A helical minibinder against a bacterial replication protein

A phenylalanine juts from one helix of the target, a replication protein from an Anaerolineales bacterium, in a site that mixes greasy side chains with charged ones. An 89-residue minibinder is placed against this site. Every structure and outcome here comes from computer prediction, and no binding has been measured.

Target: MTRNDTSHNLSARQRRFVAAMLMAATIEEAATLAGIARVTAHRYLRDPAVKLALSDAFDEAMAQTTRQVVAAMTDALQTLKDVHGDGEKPVGVRVTAARAILEAGPRLREAIDIAERVTELERRLQEG

Starting binder: MLSLAELAEQFFKFFLIRNYLNPDKPPPREFFAAFLAVILAAAGFSPEAVERVRELIERIDFRPVDDPRTDPAEALREFRRILEEDRRR

Predicted starting complex, target first:
Amino acid sequence: MTRNDTSHNLSARQRRFVAAMLMAATIEEAATLAGIARVTAHRYLRDPAVKLALSDAFDEAMAQTTRQVVAAMTDALQTLKDVHGDGEKPVGVRVTAARAILEAGPRLREAIDIAERVTELERRLQEG
Amino acid sequence: MLSLAELAEQFFKFFLIRNYLNPDKPPPREFFAAFLAVILAAAGFSPEAVERVRELIERIDFRPVDDPRTDPAEALREFRRILEEDRRR
């Protein structure tokens, strides 16, 4: 449950379904995880309050995933920088790390730019 | 601890479901395709796999979530197949 969704107006069963949808690959799997019938899950998906809570939850989940991607790429780049800067490493290994840094830098910048746009999209959708 | 490939799949799944929930106001496909391309390239997938994912995103027909024909799992299975085939090369 997130603090920026509207799920506090939902029943406990509806909230379990929202959480299950984040974990499941299908609506049927989500219904199973939430302990509800398939027909009940489809009824929830037509409920405007449930649809809003789901949209908010997935927008937040996408923003979180984006931040995890940037963090993972930043961590990988730091490993390369550590190897490149280590004078006790073989020169060939240090050169390989240097080239990887030069290739990864633009990709990390692009990922950060995209992550900022995902955050802005999340903010705009919550205002609507 | 999720790998870049696992994060790409998670992002693709969330993108799919989010768009099925609100097909009238989807996020721009080009934006999400670009982000997935960055992740997949960083994870070491070939340019061919990246292009196949971009094409998949462009052709998805987002139907309302309550449409009985809506099946996000079909697109997710295709995404997984593209990546699996590339890894086996």

Each design makes one or more swaps in the binder and is compared with the running best, initially the starting sequence. Swaps carry forward only when a design takes that place.

Does L76V, at a helix 4 leucine that only grazes the target's A25, improve predicted binding, or is it a liability? Neither; it's neutral, and the running best stands. The valine finds no steady partner, which suggests that this position lies outside the working interface.

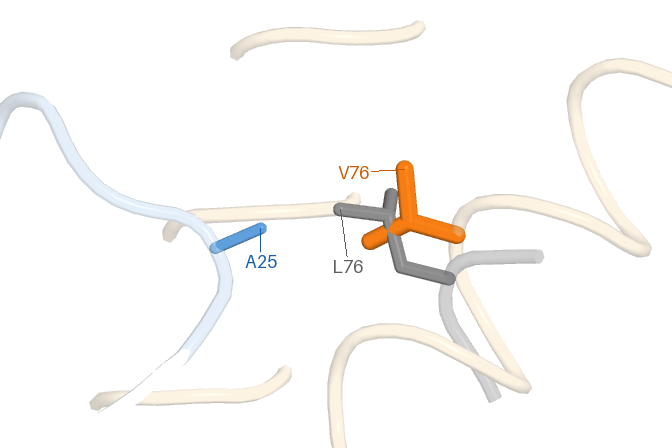
L76V beside the target's A25, with the old side chain gray, the new one orange and the target blue. Here and below, any dashes link polar atoms that lie close in one sampled model; the discussion ignores those that don't recur across predictions.

How does I39L, where the binder's helix 2 rests against the target's V69, affect modelled recognition? Recognition suffers badly, and no reliable placement emerges. Leucine is just as large and greasy as isoleucine but branches farther from the backbone, so shape probably matters here.

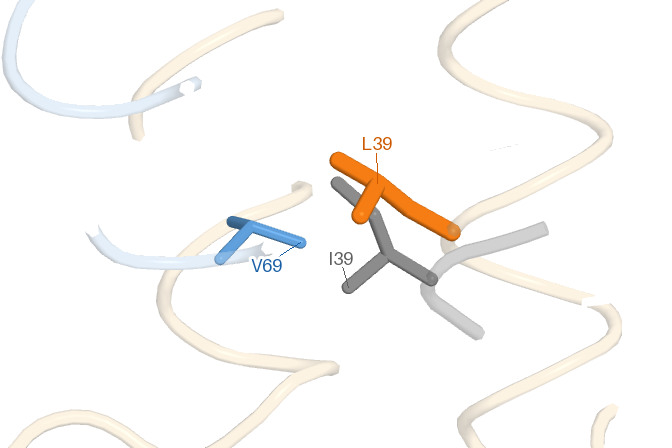
I39L with the target's V69.

Which direction does predicted binding move with F14M, which replaces a helix 1 ring nestled among the target's L22, F58, A61 and M62? Downward. Methionine keeps the other partners but loses L22, and the binder's K13 also drops its hydrogen bond to that residue's backbone. A slender chain probably fills this hollow less well than a flat ring.

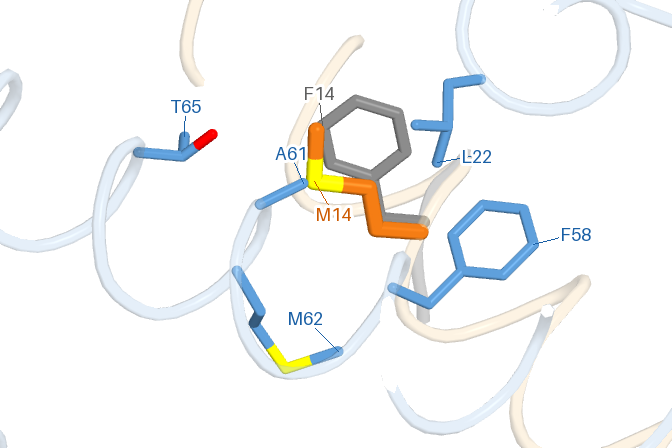
F14M among the target's L22, F58, A61 and M62.

Is A42I, which enlarges a helix 2 alanine lying against the target's M73, predicted to retain less affinity than the running best? Yes, it retains less. Isoleucine reaches the target's R107 as well as M73, but the binder's F14 slips off the target's L22. The extra bulk may nudge the binder out of position.

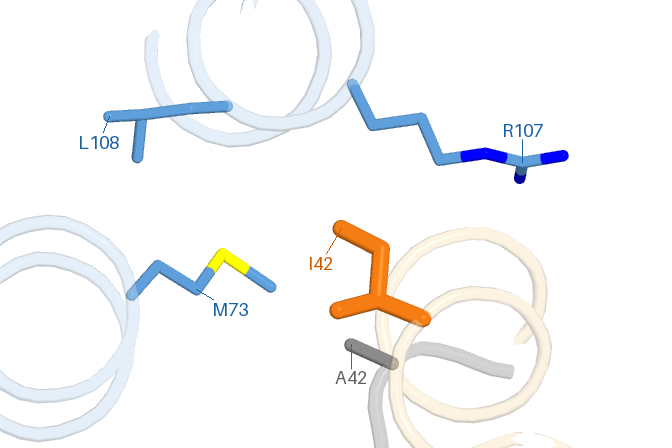
A42I near the target's M73 and R107.

Might L7I/F11M be expected to bind more poorly, given that the binder's L7 meets the target's Q68 and V69, and its F11 covers the target's M62 and T65? Yes, far poorer binding is expected, with no trustworthy model of the complex. Changed branching and a missing ring could each spoil the fit of helix 1, and this design cannot separate them.

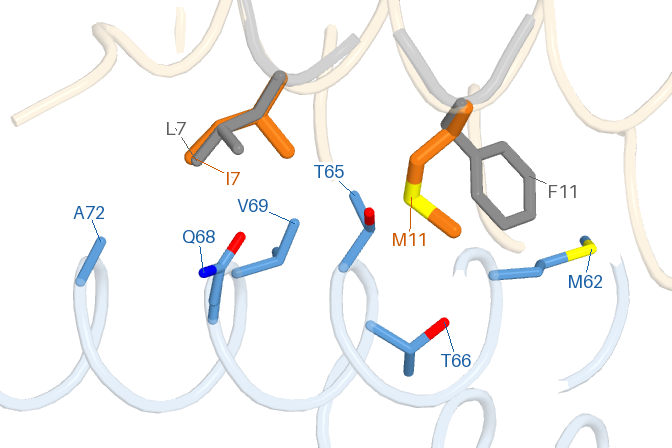
L7I/F11M facing the target's M62, T65, Q68 and V69.

Does R18E/L21Q make the binder bind better in the model? The binder's R18 forms a salt bridge with the target's D59 and lies along S55, F58 and M62, while its L21 touches the target's L54 and F58. No, predicted binding is much worse, and the placement becomes uncertain. Glutamate would face a like charge and glutamine would bring a polar group to a greasy patch, so either could be responsible.

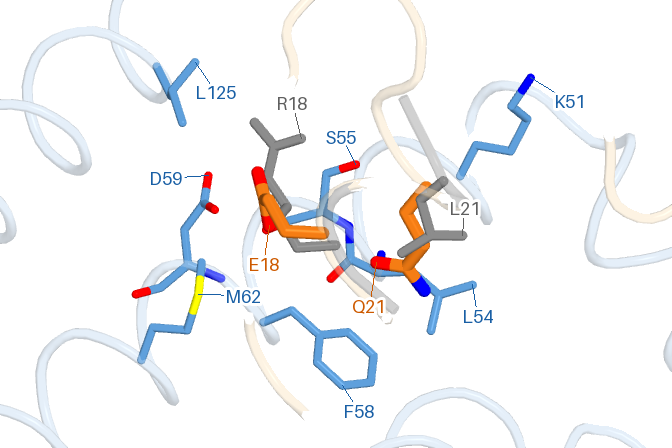
R18E/L21Q laid onto the earlier design's pose, near the target's L54, S55, F58 and D59.

Is F31W, at a helix 2 ring set against the target's I114, R117 and V118, a predicted improvement or a liability? It's a liability. Tryptophan keeps only R117, apparently because its larger ring cannot settle against the two hydrophobic side chains.

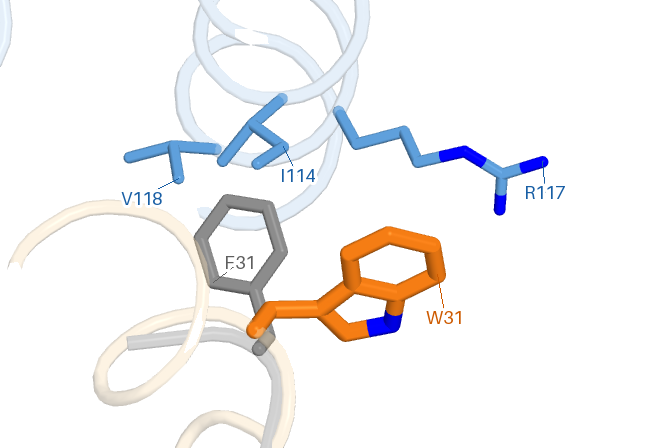
F31W with the target's I114, R117 and V118.

What happens to modelled recognition with V38A, which trims a helix 2 valine in contact with the target's E110 and A111? Recognition suffers. Alanine loses both and merely brushes the target's M73, so it is probably too short to span the gap.

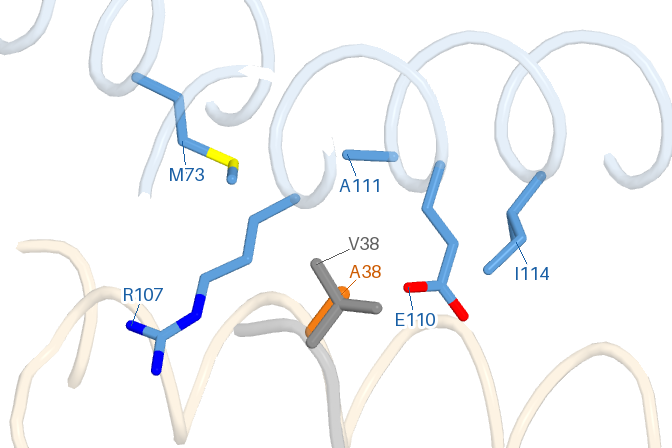
V38A near the target's M73, E110 and A111.

Which way does predicted binding go with L4I, where the start of the binder's helix 1 leans on the target's M73? It goes down. Isoleucine meets the target's A72 instead, and the binder's F14 loses the target's L22. Leucine's branched tip seems better placed to reach the methionine.

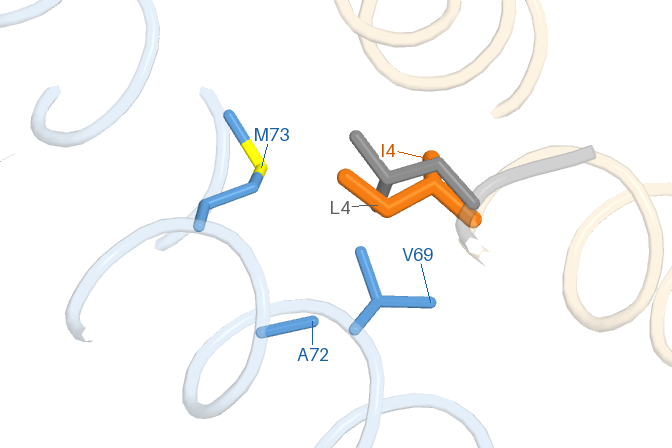
L4I beside the target's A72 and M73.

Does K13R, at a helix 1 lysine hydrogen bonded to the target's backbone at L22 and A24, retain less predicted affinity than the running best? No, it holds more, and it becomes the running best. Arginine keeps only the L22 bond, so the contacts alone don't explain the gain. Its flat, charged tip may suit the backbone oxygen at this helix end.

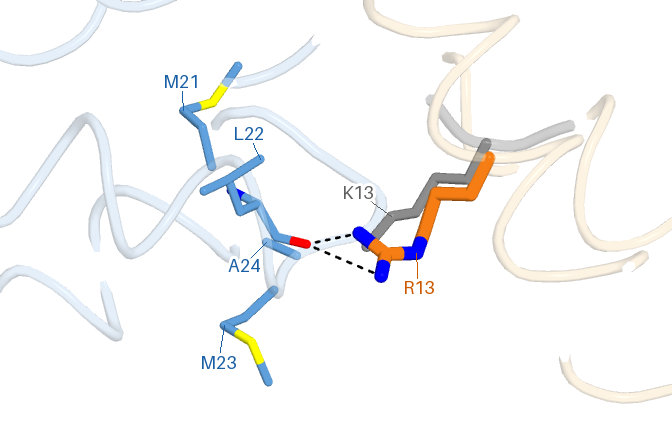
K13R with the target's L22 and A24.

Might F14W, enlarging the binder ring that sits against the target's F58, A61 and M62, be expected to bind more poorly? Yes, much more poorly, and the model cannot place it with confidence. Since methionine also falls short, this hollow seems to fit phenylalanine closely, with little room to spare.

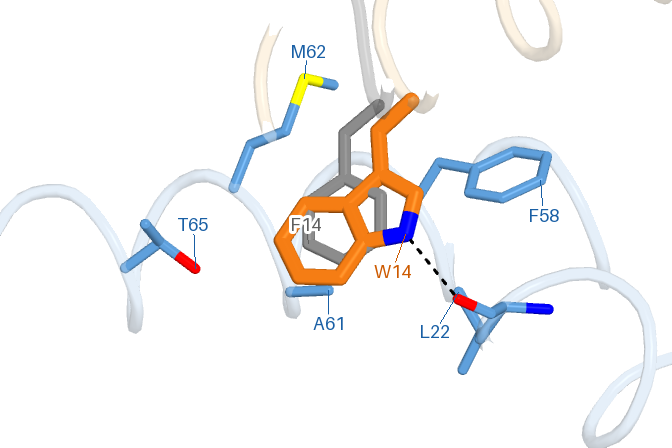
F14W among the target's L22, F58, A61 and M62.

Does L76M, at the binder leucine that skims the target's A25, make predicted binding better? No, it stays about the same, and the swap is not kept. Methionine makes no lasting contact, much like valine before it. A new hydrogen bond from the binder's Q10 to the target's Q68 brings no evident benefit.

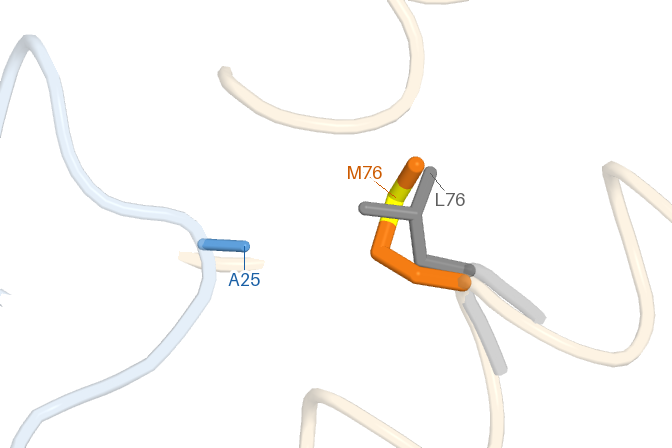
L76M beside the target's A25.

Does F11N, replacing the binder ring over the target's M62 and T65, help or hurt predicted binding? It hurts severely, leaving no dependable bound arrangement. A small polar amide probably cannot cover the methionine as a ring does. The result also makes the missing ring a plausible contributor to the L7I/F11M outcome.

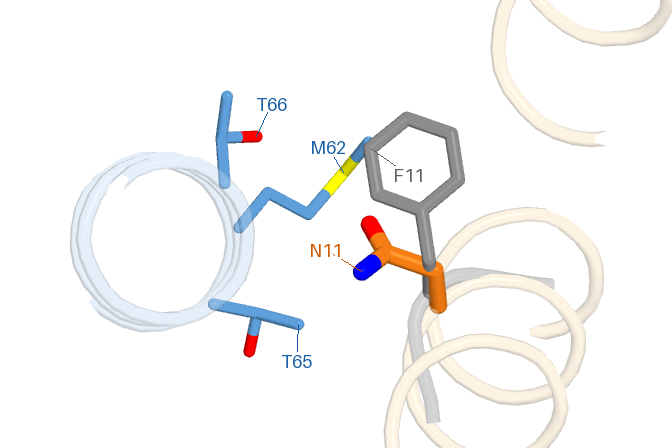
F11N facing the target's M62, T65 and T66.

What effect does A42S, at the binder alanine against the target's M73, have on modelled recognition? Recognition improves, and this design, which also carries K13R, becomes the running best. Serine only lightly touches the target's M73 and R107, with no hydrogen bond to account for the gain. Considering the isoleucine result, a small side chain seems to suit this spot, and a hydroxyl may be comfortable near the arginine.

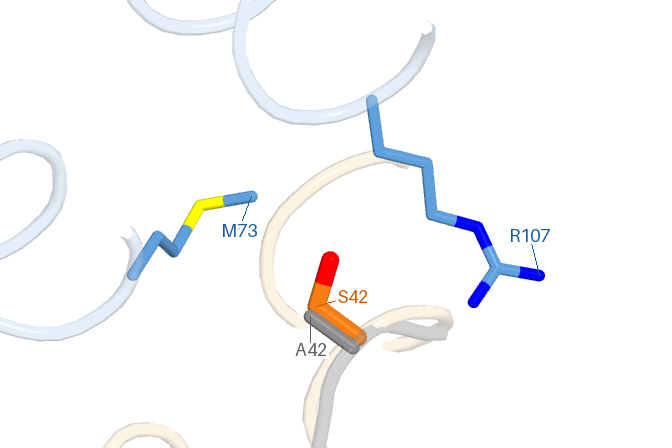
A42S near the target's M73 and R107.

Where does predicted binding move with L4A, which shortens the binder leucine resting on the target's M73? Sharply downward, with no convincing placement left. Alanine is presumably too short to reach the methionine. Together with L4I, this suggests that both the length and the shape of leucine count.

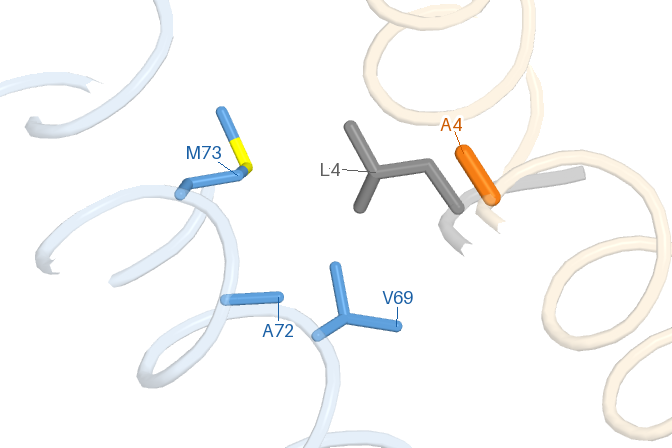
L4A near the target's V69, A72 and M73.

Is V38N, at the binder valine now touching the target's R107, E110 and A111, predicted to retain less affinity? No, it retains about the same, and valine stays. Asparagine hydrogen bonds to the target's E110 and to the backbone of R107. These bonds may make up for the lost greasy contact, something alanine cannot do.

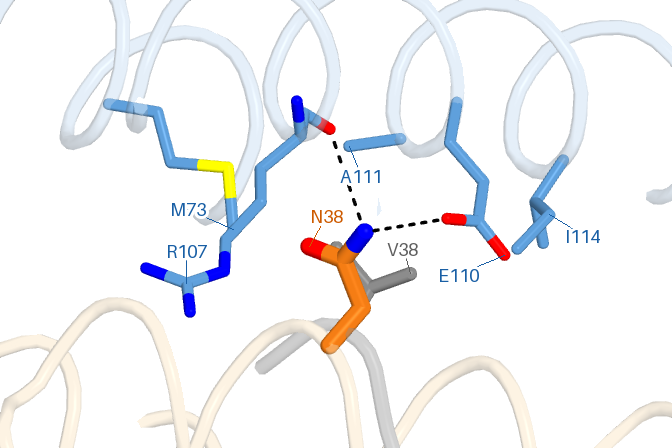
V38N with the target's R107, E110 and A111.

Might R18H/V65E be expected to bind more poorly, when the binder's R18 pairs with the target's D59 and touches M62, and its loop residue V65 rests on the target's L45? Yes, far poorer binding is expected. Histidine meets the target's F58 and trades the salt bridge for a hydrogen bond to D59, while glutamate finds no steady partner. Losing the charge pair, the hydrophobic contact or both could explain the drop.

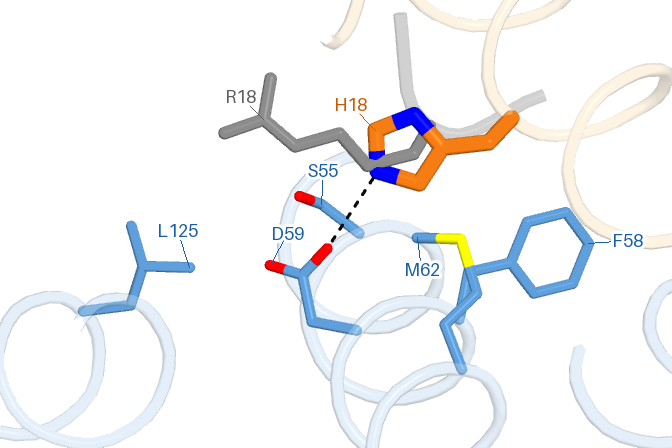
The R18H swap near the target's F58, D59 and M62.

Does L21Q by itself, at the helix 1 leucine against the target's L54, improve predicted binding? No, it is much worse. Glutamine still touches L54, but its amide is probably a poor match for that greasy surface. Since this swap is so costly alone, the earlier R18E/L21Q design reveals little about glutamate at binder position 18.

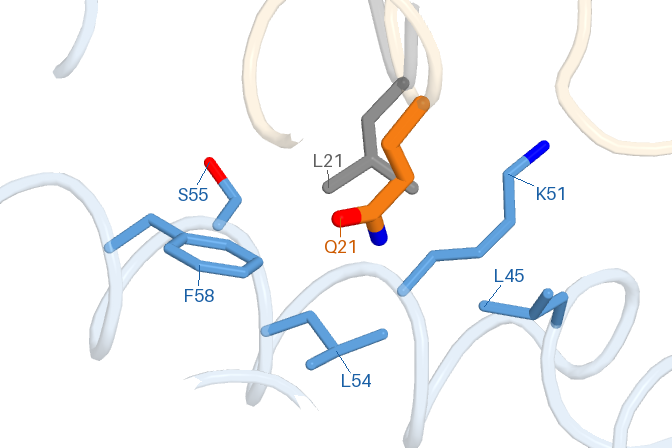
L21Q near the target's L54 and F58.

Is K25G/V65L a predicted improvement or a liability, given that the binder's loop residue K25 just grazes the target's G128 and its V65 rests on the target's L45? It improves predicted binding and becomes the running best. Leucine spans the target's I27 and L45, while glycine has no steady contact. The binder's P26 also gains the target's L125, and its D66 forms a salt bridge with the target's R46. Longer hydrophobic reach or a more pliable loop could be responsible, and neither swap is tested alone.

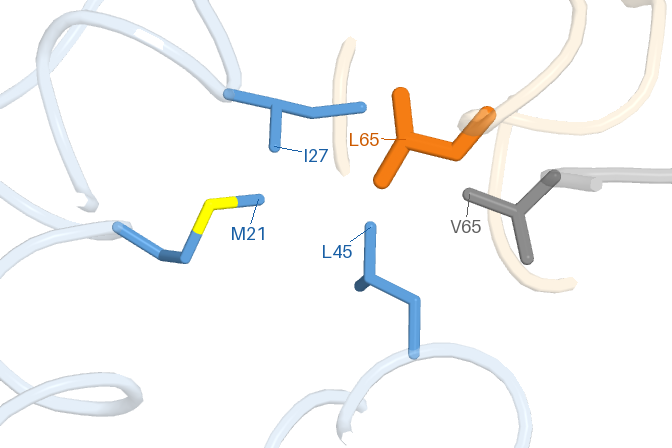
The V65L swap with the target's M21, I27 and L45.

The best design overall is K13R/K25G/A42S/V65L. Its interface is modelled with confidence, and it is predicted to bind far better than the starting binder.

Final binder: MLSLAELAEQFFRFFLIRNYLNPDGPPPREFFAAFLAVILASAGFSPEAVERVRELIERIDFRPLDDPRTDPAEALREFRRILEEDRRR

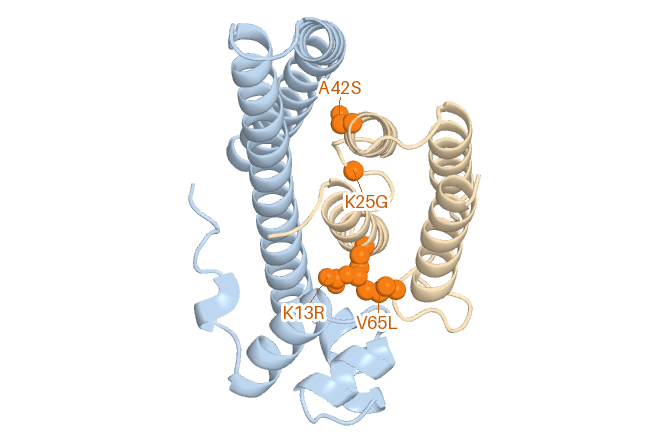
The whole final complex, with the target pale blue, the binder pale orange and the side chains that differ from the start as orange spheres.

What does this target want from a binder? The predictions favor closely fitted hydrophobic side chains along the target helix running from L54 to M73. The binder's L4 meets M73, F11 covers M62 and T65, F14 sits by F58 and A61, L21 meets L54, and I39 meets V69. The binder's F31 adds a ring against the target's R117 and V118. Its F35 also lies between the two target helices, though it is never varied.

Around this core, the predictions favor arginine at binder position 13, a small serine at 42, and valine or asparagine at 38. Glycine at 25 and leucine at 65 are supported only as a pair. Keeping the binder's R18 opposite the target's D59 looks sensible, although no design isolates its role, and position 76 appears tolerant. The changes to avoid are tryptophan at 14 or 31, methionine at 14, polar amides at 11 or 21, alanine at 4 or 38, added bulk at 42, and exchanging leucine and isoleucine at 4 or 39.